Interviewer: What chemical problem does this site on bacterial 5-hydroxyisourate hydrolase pose for a nanobody?

Designer: Its strands and loops mix hydrophobic side chains with hydroxyls and charges. A binder has to cover the greasy parts while compensating polar groups for the water they lose.

Interviewer: The target sequence is: MSEQTAARLTTHVLDTSLGRPASGIAVTLWRLGHGGGREKVAEAVTNADGRCDAPLMAGETFAVGEYELVFAAGTYFDATGRDLPEPKFLSDVVIRFGIADKTHYHVPLLISPFGYSTYRGS

The starting nanobody is: EVQLVESGGRLVRTGGSLRLSCAASGSTSNVFLMGWFRQAPGKEREVVALILLSIGRTWHADFVKGRFTISRDNAKNTVYLQMNSLKPEDTAVYYCAAYDEDTLRPYWGQGTQVTVSS

This is the structural model for those sequences.
């Protein structure tokens, strides 16, 4: 359980307005290219624990580079019965980050209808 | 296992102030978020305030904004809830919560009763 297990990209989502895991959020991982393009690397939907069932990137797909995680927060807010203005203050939440070495990167999202936070977790 | 001990709940008059404390102990190394929930009789438990321990960022429920303030003392693994301008509708059992990275379902304390009289 050495190099392959250590090098992976994970996330989890907590709804801070409810204090509960955010289940059912669509998450897309993009790798950014030198020419300004981007390549879709993974897609997932968060489970009942607010996590993805598998790492978004691991093993041979794990690579150093620049990335974006895109969370479909607006769709999640709609599904949980929120009565929010249109357009929503938060619809897609985009986190651009870098991977500089082959280790575990945990990039969680703390989300509410009018604000969010991210950080590099463990 | 994380253990949480709340203290400070008591009877106070409307308009008064109160400070709650919650001390965390045990296996706290993965705890990243702490906060306070409350539950009034016949109601569901609801979030009052949360604090992200790494950087001190806070969230407060709309019904307490401007009146309650969460804070922390990382040296002691303690969080506080300063409660000002208390109203009868703030009467509830207040529970401390701690979240670790392994699960997003919080550990709970046993609760401390706050009663606000008119």
């Amino acid at each position: 359980m050495s190099e392959q297990t250590a090098a992976r990209l994970t996330t989890h989502v907590l709804d801070t307005s409810l204090g509960r895991p955010a289940s059912g959020i669509a998450v897309t991982l993009w790798r950014l290219g030198h020419g300004g393009g981007r390549e879709k690397v993974a897609e997932a939907v968060t489970n009942a624990d607010g996590r993805c069932d598998a790492p978004l990137m691991a093993g041979e797909t794990f690579a150093v580079g620049e990335y974006e995680l895109v969370f479909a927060a607006g769709t999640y807010f709609d599904a949980t019965g929120r009565d929010l203005p249109e357009p929503k203050f938060l619809s897609d939440v985009v986190i651009r980050f870098g991977i500089a070495d082959k280790t575990h990167y945990h990039v969680p999202l703390l989300i509410s209808p009018f604000g969010y936070s991210t950080y590099r977790g463990s | 296992e994380v253990q949480l001990v709340e203290s400070g709940g008591r009877l106070v008059r409307t308009g008064g102030s109160l400070r709650l404390s919650c001390a965390a102990s045990g296996s706290t190394s993965n705890v990243f978020l702490m906060g306070w929930f409350r539950q009034a009789p016949g109601k569901e438990r609801e979030v009052v305030a949360l604090i992200l321990l790494s950087i001190g960022r806070t969230w407060h429920a709309d019904f307490v904004k401007g009146r309650f303030t969460i804070s922390r003392d990382n040296a002691k693994n303690t969080v506080y809830l300063q409660m000002n301008s208390l109203k009868p509708e703030d009467t509830a059992v207040y529970y401390c919560a701690a979240y670790d990275e392994d699960t997003l379902r919080p550990y709970w304390g046993q609760g401390t009763q706050v009663t606000v009289s008119s």

What kind of evidence is there?

Designer: All structures and outcomes here are computed predictions, with no binding measured. Numbering is sequential along each chain, not by an antibody scheme.

Interviewer: What does Y99F do in CDR3?

Designer: Predicted affinity is lower. Tyr99 contacts the target's Leu14 and Gly19 and hydrogen-bonds to the Gly19 backbone. Phenylalanine gives no reliable pose, suggesting that the hydroxyl matters.

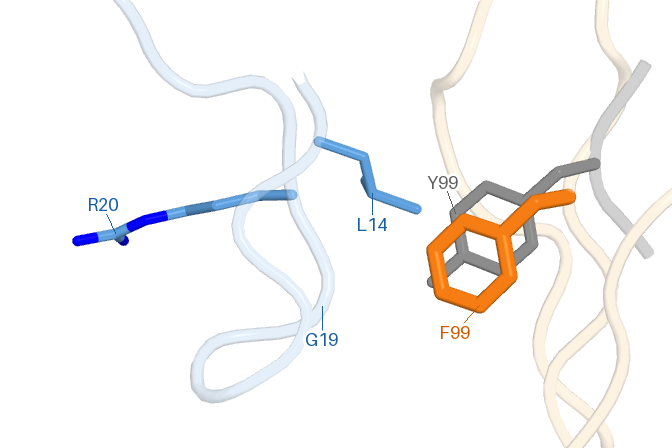
Y99F beside target Leu14 and Gly19, with the old side chain gray, the new one orange and target residues blue. Dashes in these pictures mark polar contacts in a single prediction; the text follows the consensus of the predictions, so the two can differ.

Interviewer: And E101Q, in the same loop?

Designer: It underperforms in silico. Glu101 hydrogen-bonds through its backbone to the target's Arg51. Glutamine could do likewise, so that contact doesn't explain why the variant's placement becomes uncertain.

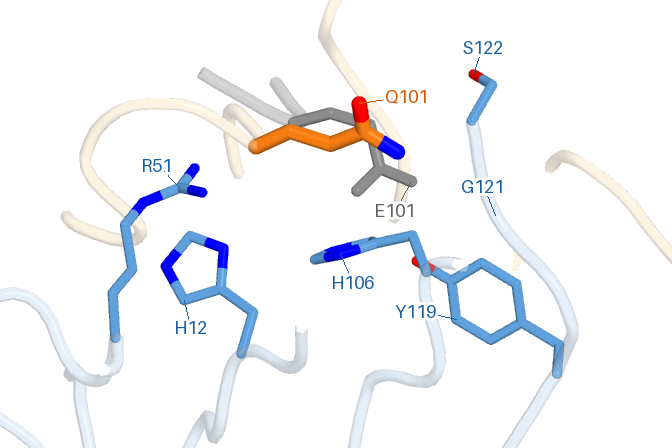
E101Q near target Arg51, His106 and Tyr119.

Interviewer: What about L52M in CDR2?

Designer: The swap lowers predicted affinity. Leu52 rests against the target's Leu110 and Tyr119, while methionine yields no dependable pose. Leucine's compact, branched shape may be what fits.

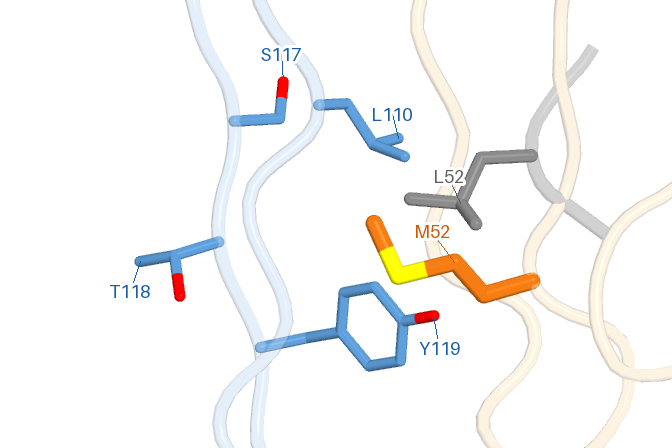
L52M with target Leu110 and Tyr119.

Interviewer: How does L104G fare in CDR3?

Designer: Predicted affinity falls. Leu104 touches the target's His12, Pro21 and Gly50. Glycine removes that side chain and probably loosens the loop, and no clear pose emerges.

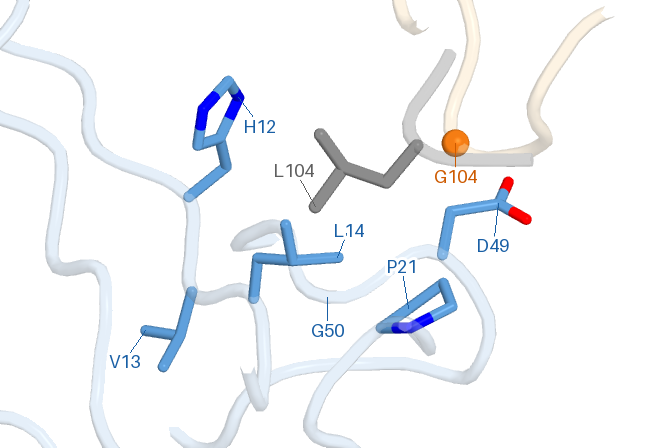
L104G laid onto the earlier pose, near target His12, Pro21 and Gly50.

Interviewer: And E101H?

Designer: This variant underperforms in silico. Its pose is too uncertain to confirm the backbone bond to the target's Arg51. Like glutamine, histidine removes a negative charge, which may be the cost.

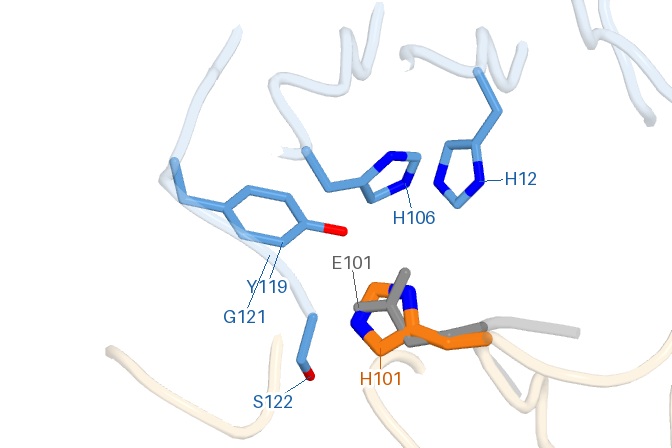
E101H overlaid on the earlier pose, near target His106 and Tyr119.

Interviewer: What happens with L50Q in CDR2?

Designer: Predicted affinity is lower. Leu50 sits against the target's Thr16, whereas the glutamine variant cannot be placed reliably. That contact seems to prefer a nonpolar partner.

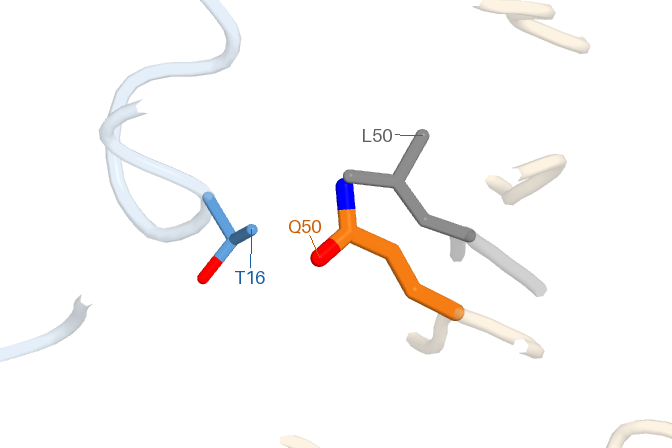
L50Q beside target Thr16.

Interviewer: And L50R?

Designer: It also underperforms in silico, with no settled pose. A long, charged side chain is probably a poor substitute for leucine against the target's Thr16.

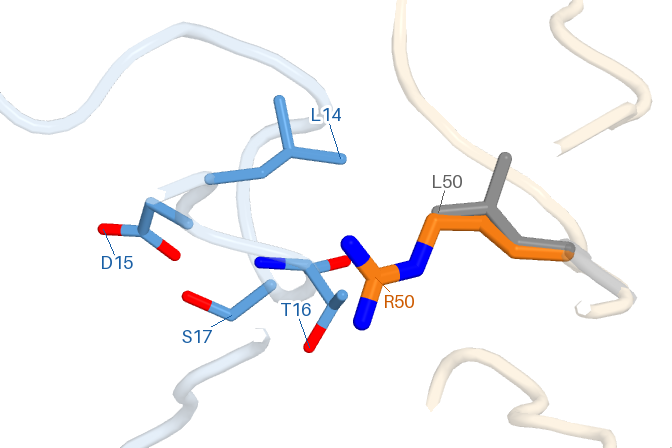
L50R laid onto the earlier pose, near target Asp15 and Thr16.

Interviewer: What does R57Y do in CDR2?

Designer: It lowers predicted affinity. Arg57 hydrogen-bonds to the target's Ser117, while tyrosine leaves the docking uncertain. A rigid ring may be hard to accommodate here.

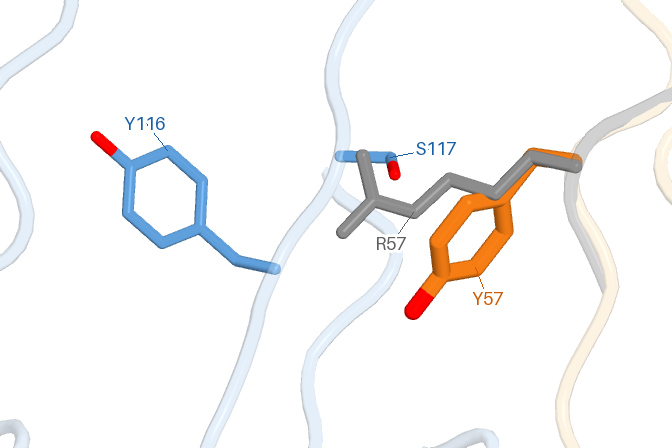
R57Y overlaid on the earlier pose, with target Tyr116 and Ser117.

Interviewer: How about Y99W?

Designer: Tryptophan underperforms in silico and gives no trustworthy pose. Like phenylalanine, it lacks the hydroxyl that presumably reaches the target's Gly19 backbone. The starting design remains the running best.

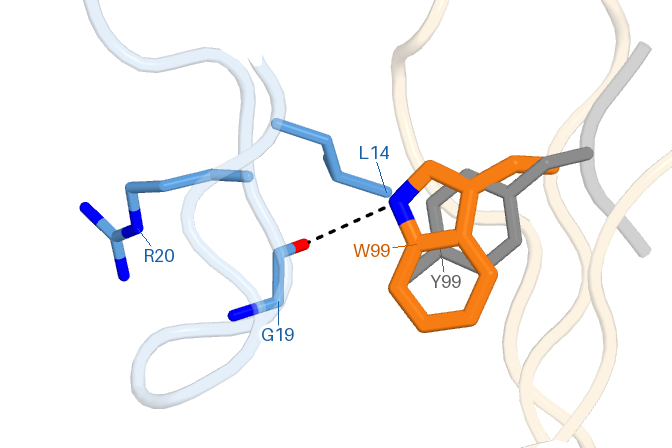
Y99W near target Leu14 and Gly19.

Interviewer: And W59Q in CDR2?

Designer: Predicted affinity is higher, making this the running best. Trp59 lies against the target's Thr16, Leu110 and Ser117, whereas Gln59 hydrogen-bonds to Thr16. A smaller amide plausibly suits this hydroxyl-rich patch better than a bulky ring.

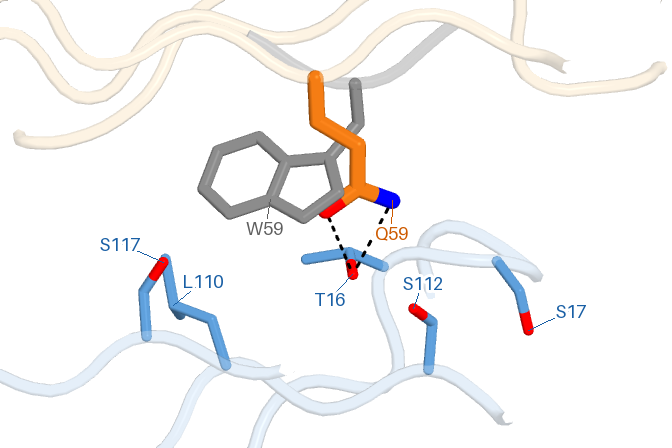
W59Q among target Thr16, Leu110 and Ser117.

Interviewer: What does E101Q do with Gln59 in place?

Designer: Predicted affinity is far lower. The pose, with its backbone bond to the target's Arg51, again becomes doubtful, which suggests the charge still matters.

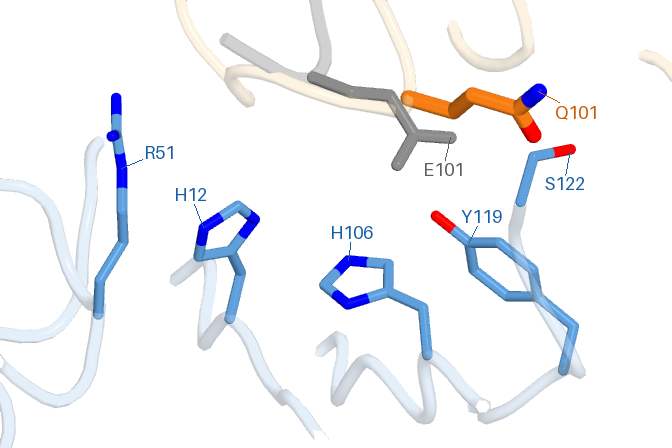
E101Q with target Arg51, His106 and Tyr119.

Interviewer: What about R105Y in CDR3?

Designer: It outperforms the running best in silico and is carried forward. Arg105's salt bridge to the target's Asp49 gives way to tyrosine contacting Pro21 and hydrogen-bonding to the Ala48 backbone. Aromatic rings pair well with proline, which may outweigh losing both the bridge and binder Leu104's contact with target Gly50.

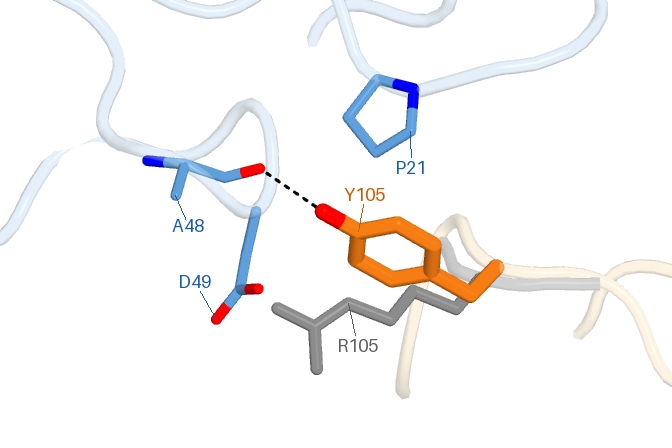
R105Y beside target Pro21, Ala48 and Asp49.

Interviewer: And L52F?

Designer: It underperforms by a wide margin in silico. Leucine's fit against the target's Leu110 and Tyr119 is replaced by an unreliable pose. Together with methionine, this suggests that hydrophobicity is not enough without the shape.

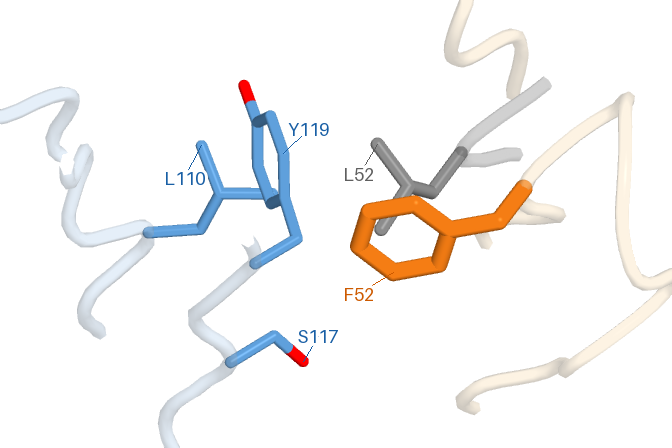
L52F near target Leu110 and Tyr119.

Interviewer: How does L104F fare?

Designer: Predicted affinity is about the same, so leucine stays. Leu104 now contacts the target's His12, Val13, Leu14 and Pro21, and phenylalanine keeps all but Pro21. This position apparently needs hydrophobic bulk but tolerates another shape.

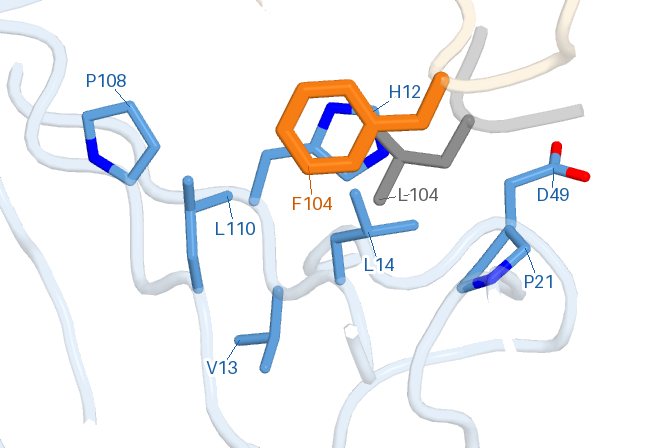
L104F among target His12, Val13, Leu14 and Pro21.

Interviewer: What about the reversal, Q59W?

Designer: Predicted affinity drops sharply. Gln59 hydrogen-bonds to both the backbone and side chain of the target's Thr16, while tryptophan gives no convincing pose. The preference for glutamine holds alongside Tyr105.

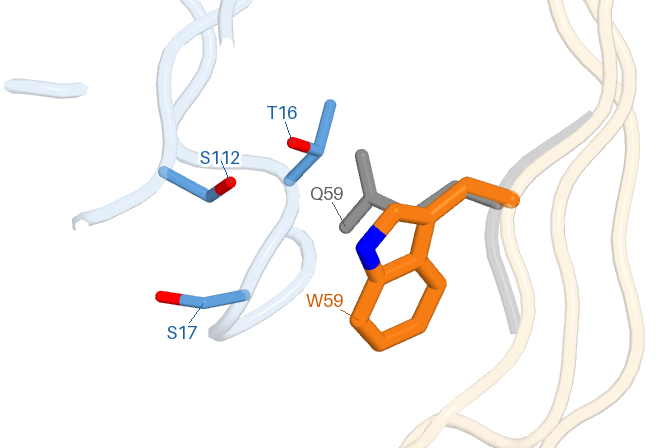
Q59W laid onto the earlier pose, near target Thr16 and Ser112.

Interviewer: And S54P in CDR2?

Designer: It outperforms in silico and joins the running best. Ser54 has no consistent target contact, but proline meets the target's Tyr119. Elsewhere, binder Gln59 gains a hydrogen bond to target Ser112, and binder Leu104 loses touch with target Val13. Proline may also help by stiffening the loop.

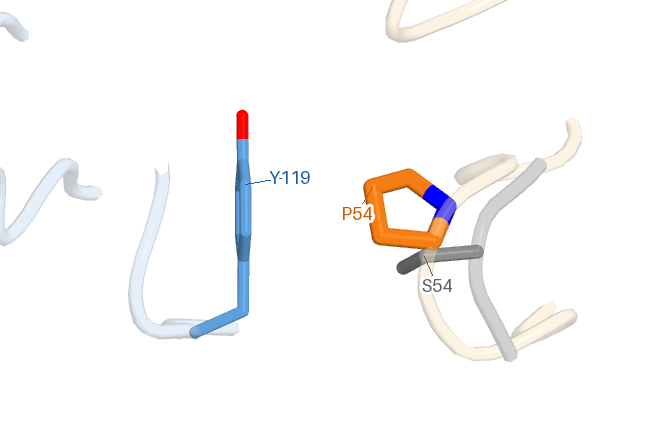
S54P beside target Tyr119.

Interviewer: What does E101D do?

Designer: Predicted affinity is essentially unchanged, and Glu101 stays. Aspartate preserves the backbone bond to the target's Arg51. Since glutamine and histidine both underperform, charge seems more important than length.

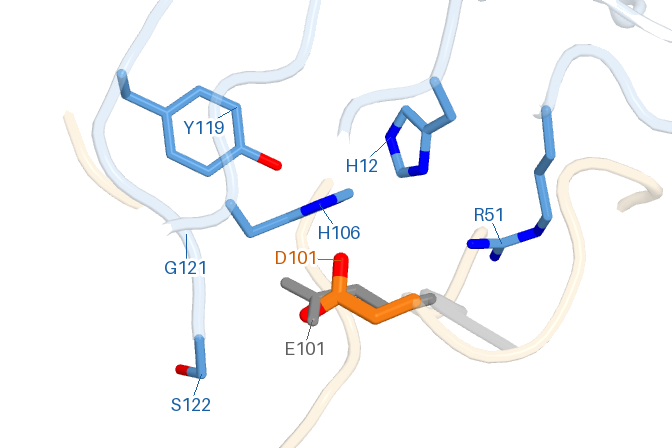
E101D near target Arg51, His106 and Tyr119.

Interviewer: How about D100T in CDR3?

Designer: Predicted affinity is higher, and the swap is kept. Asp100 has no lasting target contact, and threonine only grazes the target's Arg51. The benefit may be indirect, as the binder's Thr103 and Leu104 backbone gain hydrogen bonds to target Asp49.

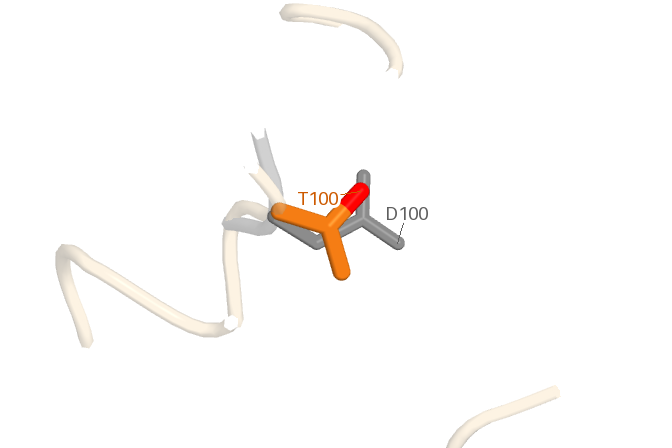
D100T, with no target residue close enough to draw.

Interviewer: And R57T?

Designer: It performs about equally in silico, so Arg57 stays. The hydrogen bond to the target's Ser117 fades to a glancing contact, so it looks dispensable. Tyrosine's earlier problem is therefore more likely its bulky ring.

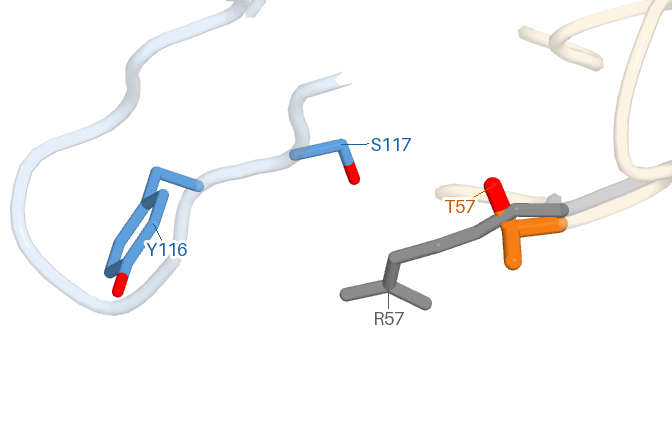
R57T with target Tyr116 and Ser117.

Interviewer: Which design is best overall?

Designer: The one carrying S54P/W59Q/D100T/R105Y, which far outperforms the start in silico and has a confidently predicted interface. Its sequence is: EVQLVESGGRLVRTGGSLRLSCAASGSTSNVFLMGWFRQAPGKEREVVALILLPIGRTQHADFVKGRFTISRDNAKNTVYLQMNSLKPEDTAVYYCAAYTEDTLYPYWGQGTQVTVSS

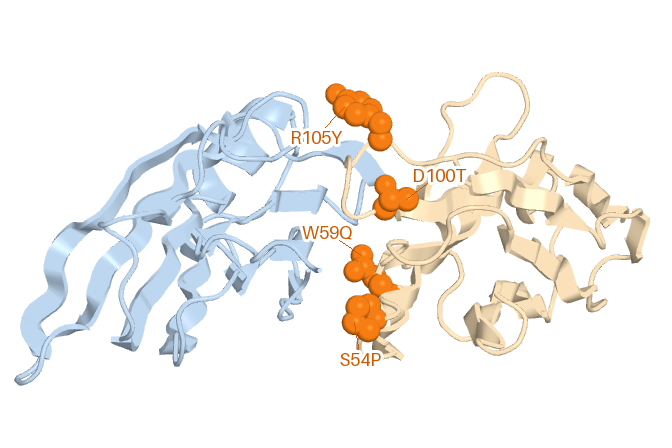
The final complex, with the target pale blue, the binder pale orange and side chains that differ from the start as orange spheres.

Interviewer: What does this target want from a binder?

Designer: The predictions favor fitted nonpolar contacts interspersed with hydrogen bonds. In CDR2, that means Leu50 against target Thr16, Leu52 against target Leu110 and Tyr119, and Pro54 against that same tyrosine. An amide at binder position 59 pairs with target Thr16 and Ser112.

In CDR3, they favor Tyr99 for the target's Gly19 backbone, threonine over aspartate at 100, and an acid at 101. In the final model, Glu101 also hydrogen-bonds to target His106 and Tyr119, and Thr103 to target Asp49. Binder position 104 suits a sizeable hydrophobe over target His12 and Leu14, and 105 a tyrosine against target Pro21. The binder's Phe32, Phe37 and Val47 add packing, though no swap tests them.

The predictions argue against polar replacements at 50, methionine or phenylalanine at 52, tyrosine at 57, tryptophan at 59, glycine at 104, and losing either the hydroxyl at 99 or the negative charge at 101.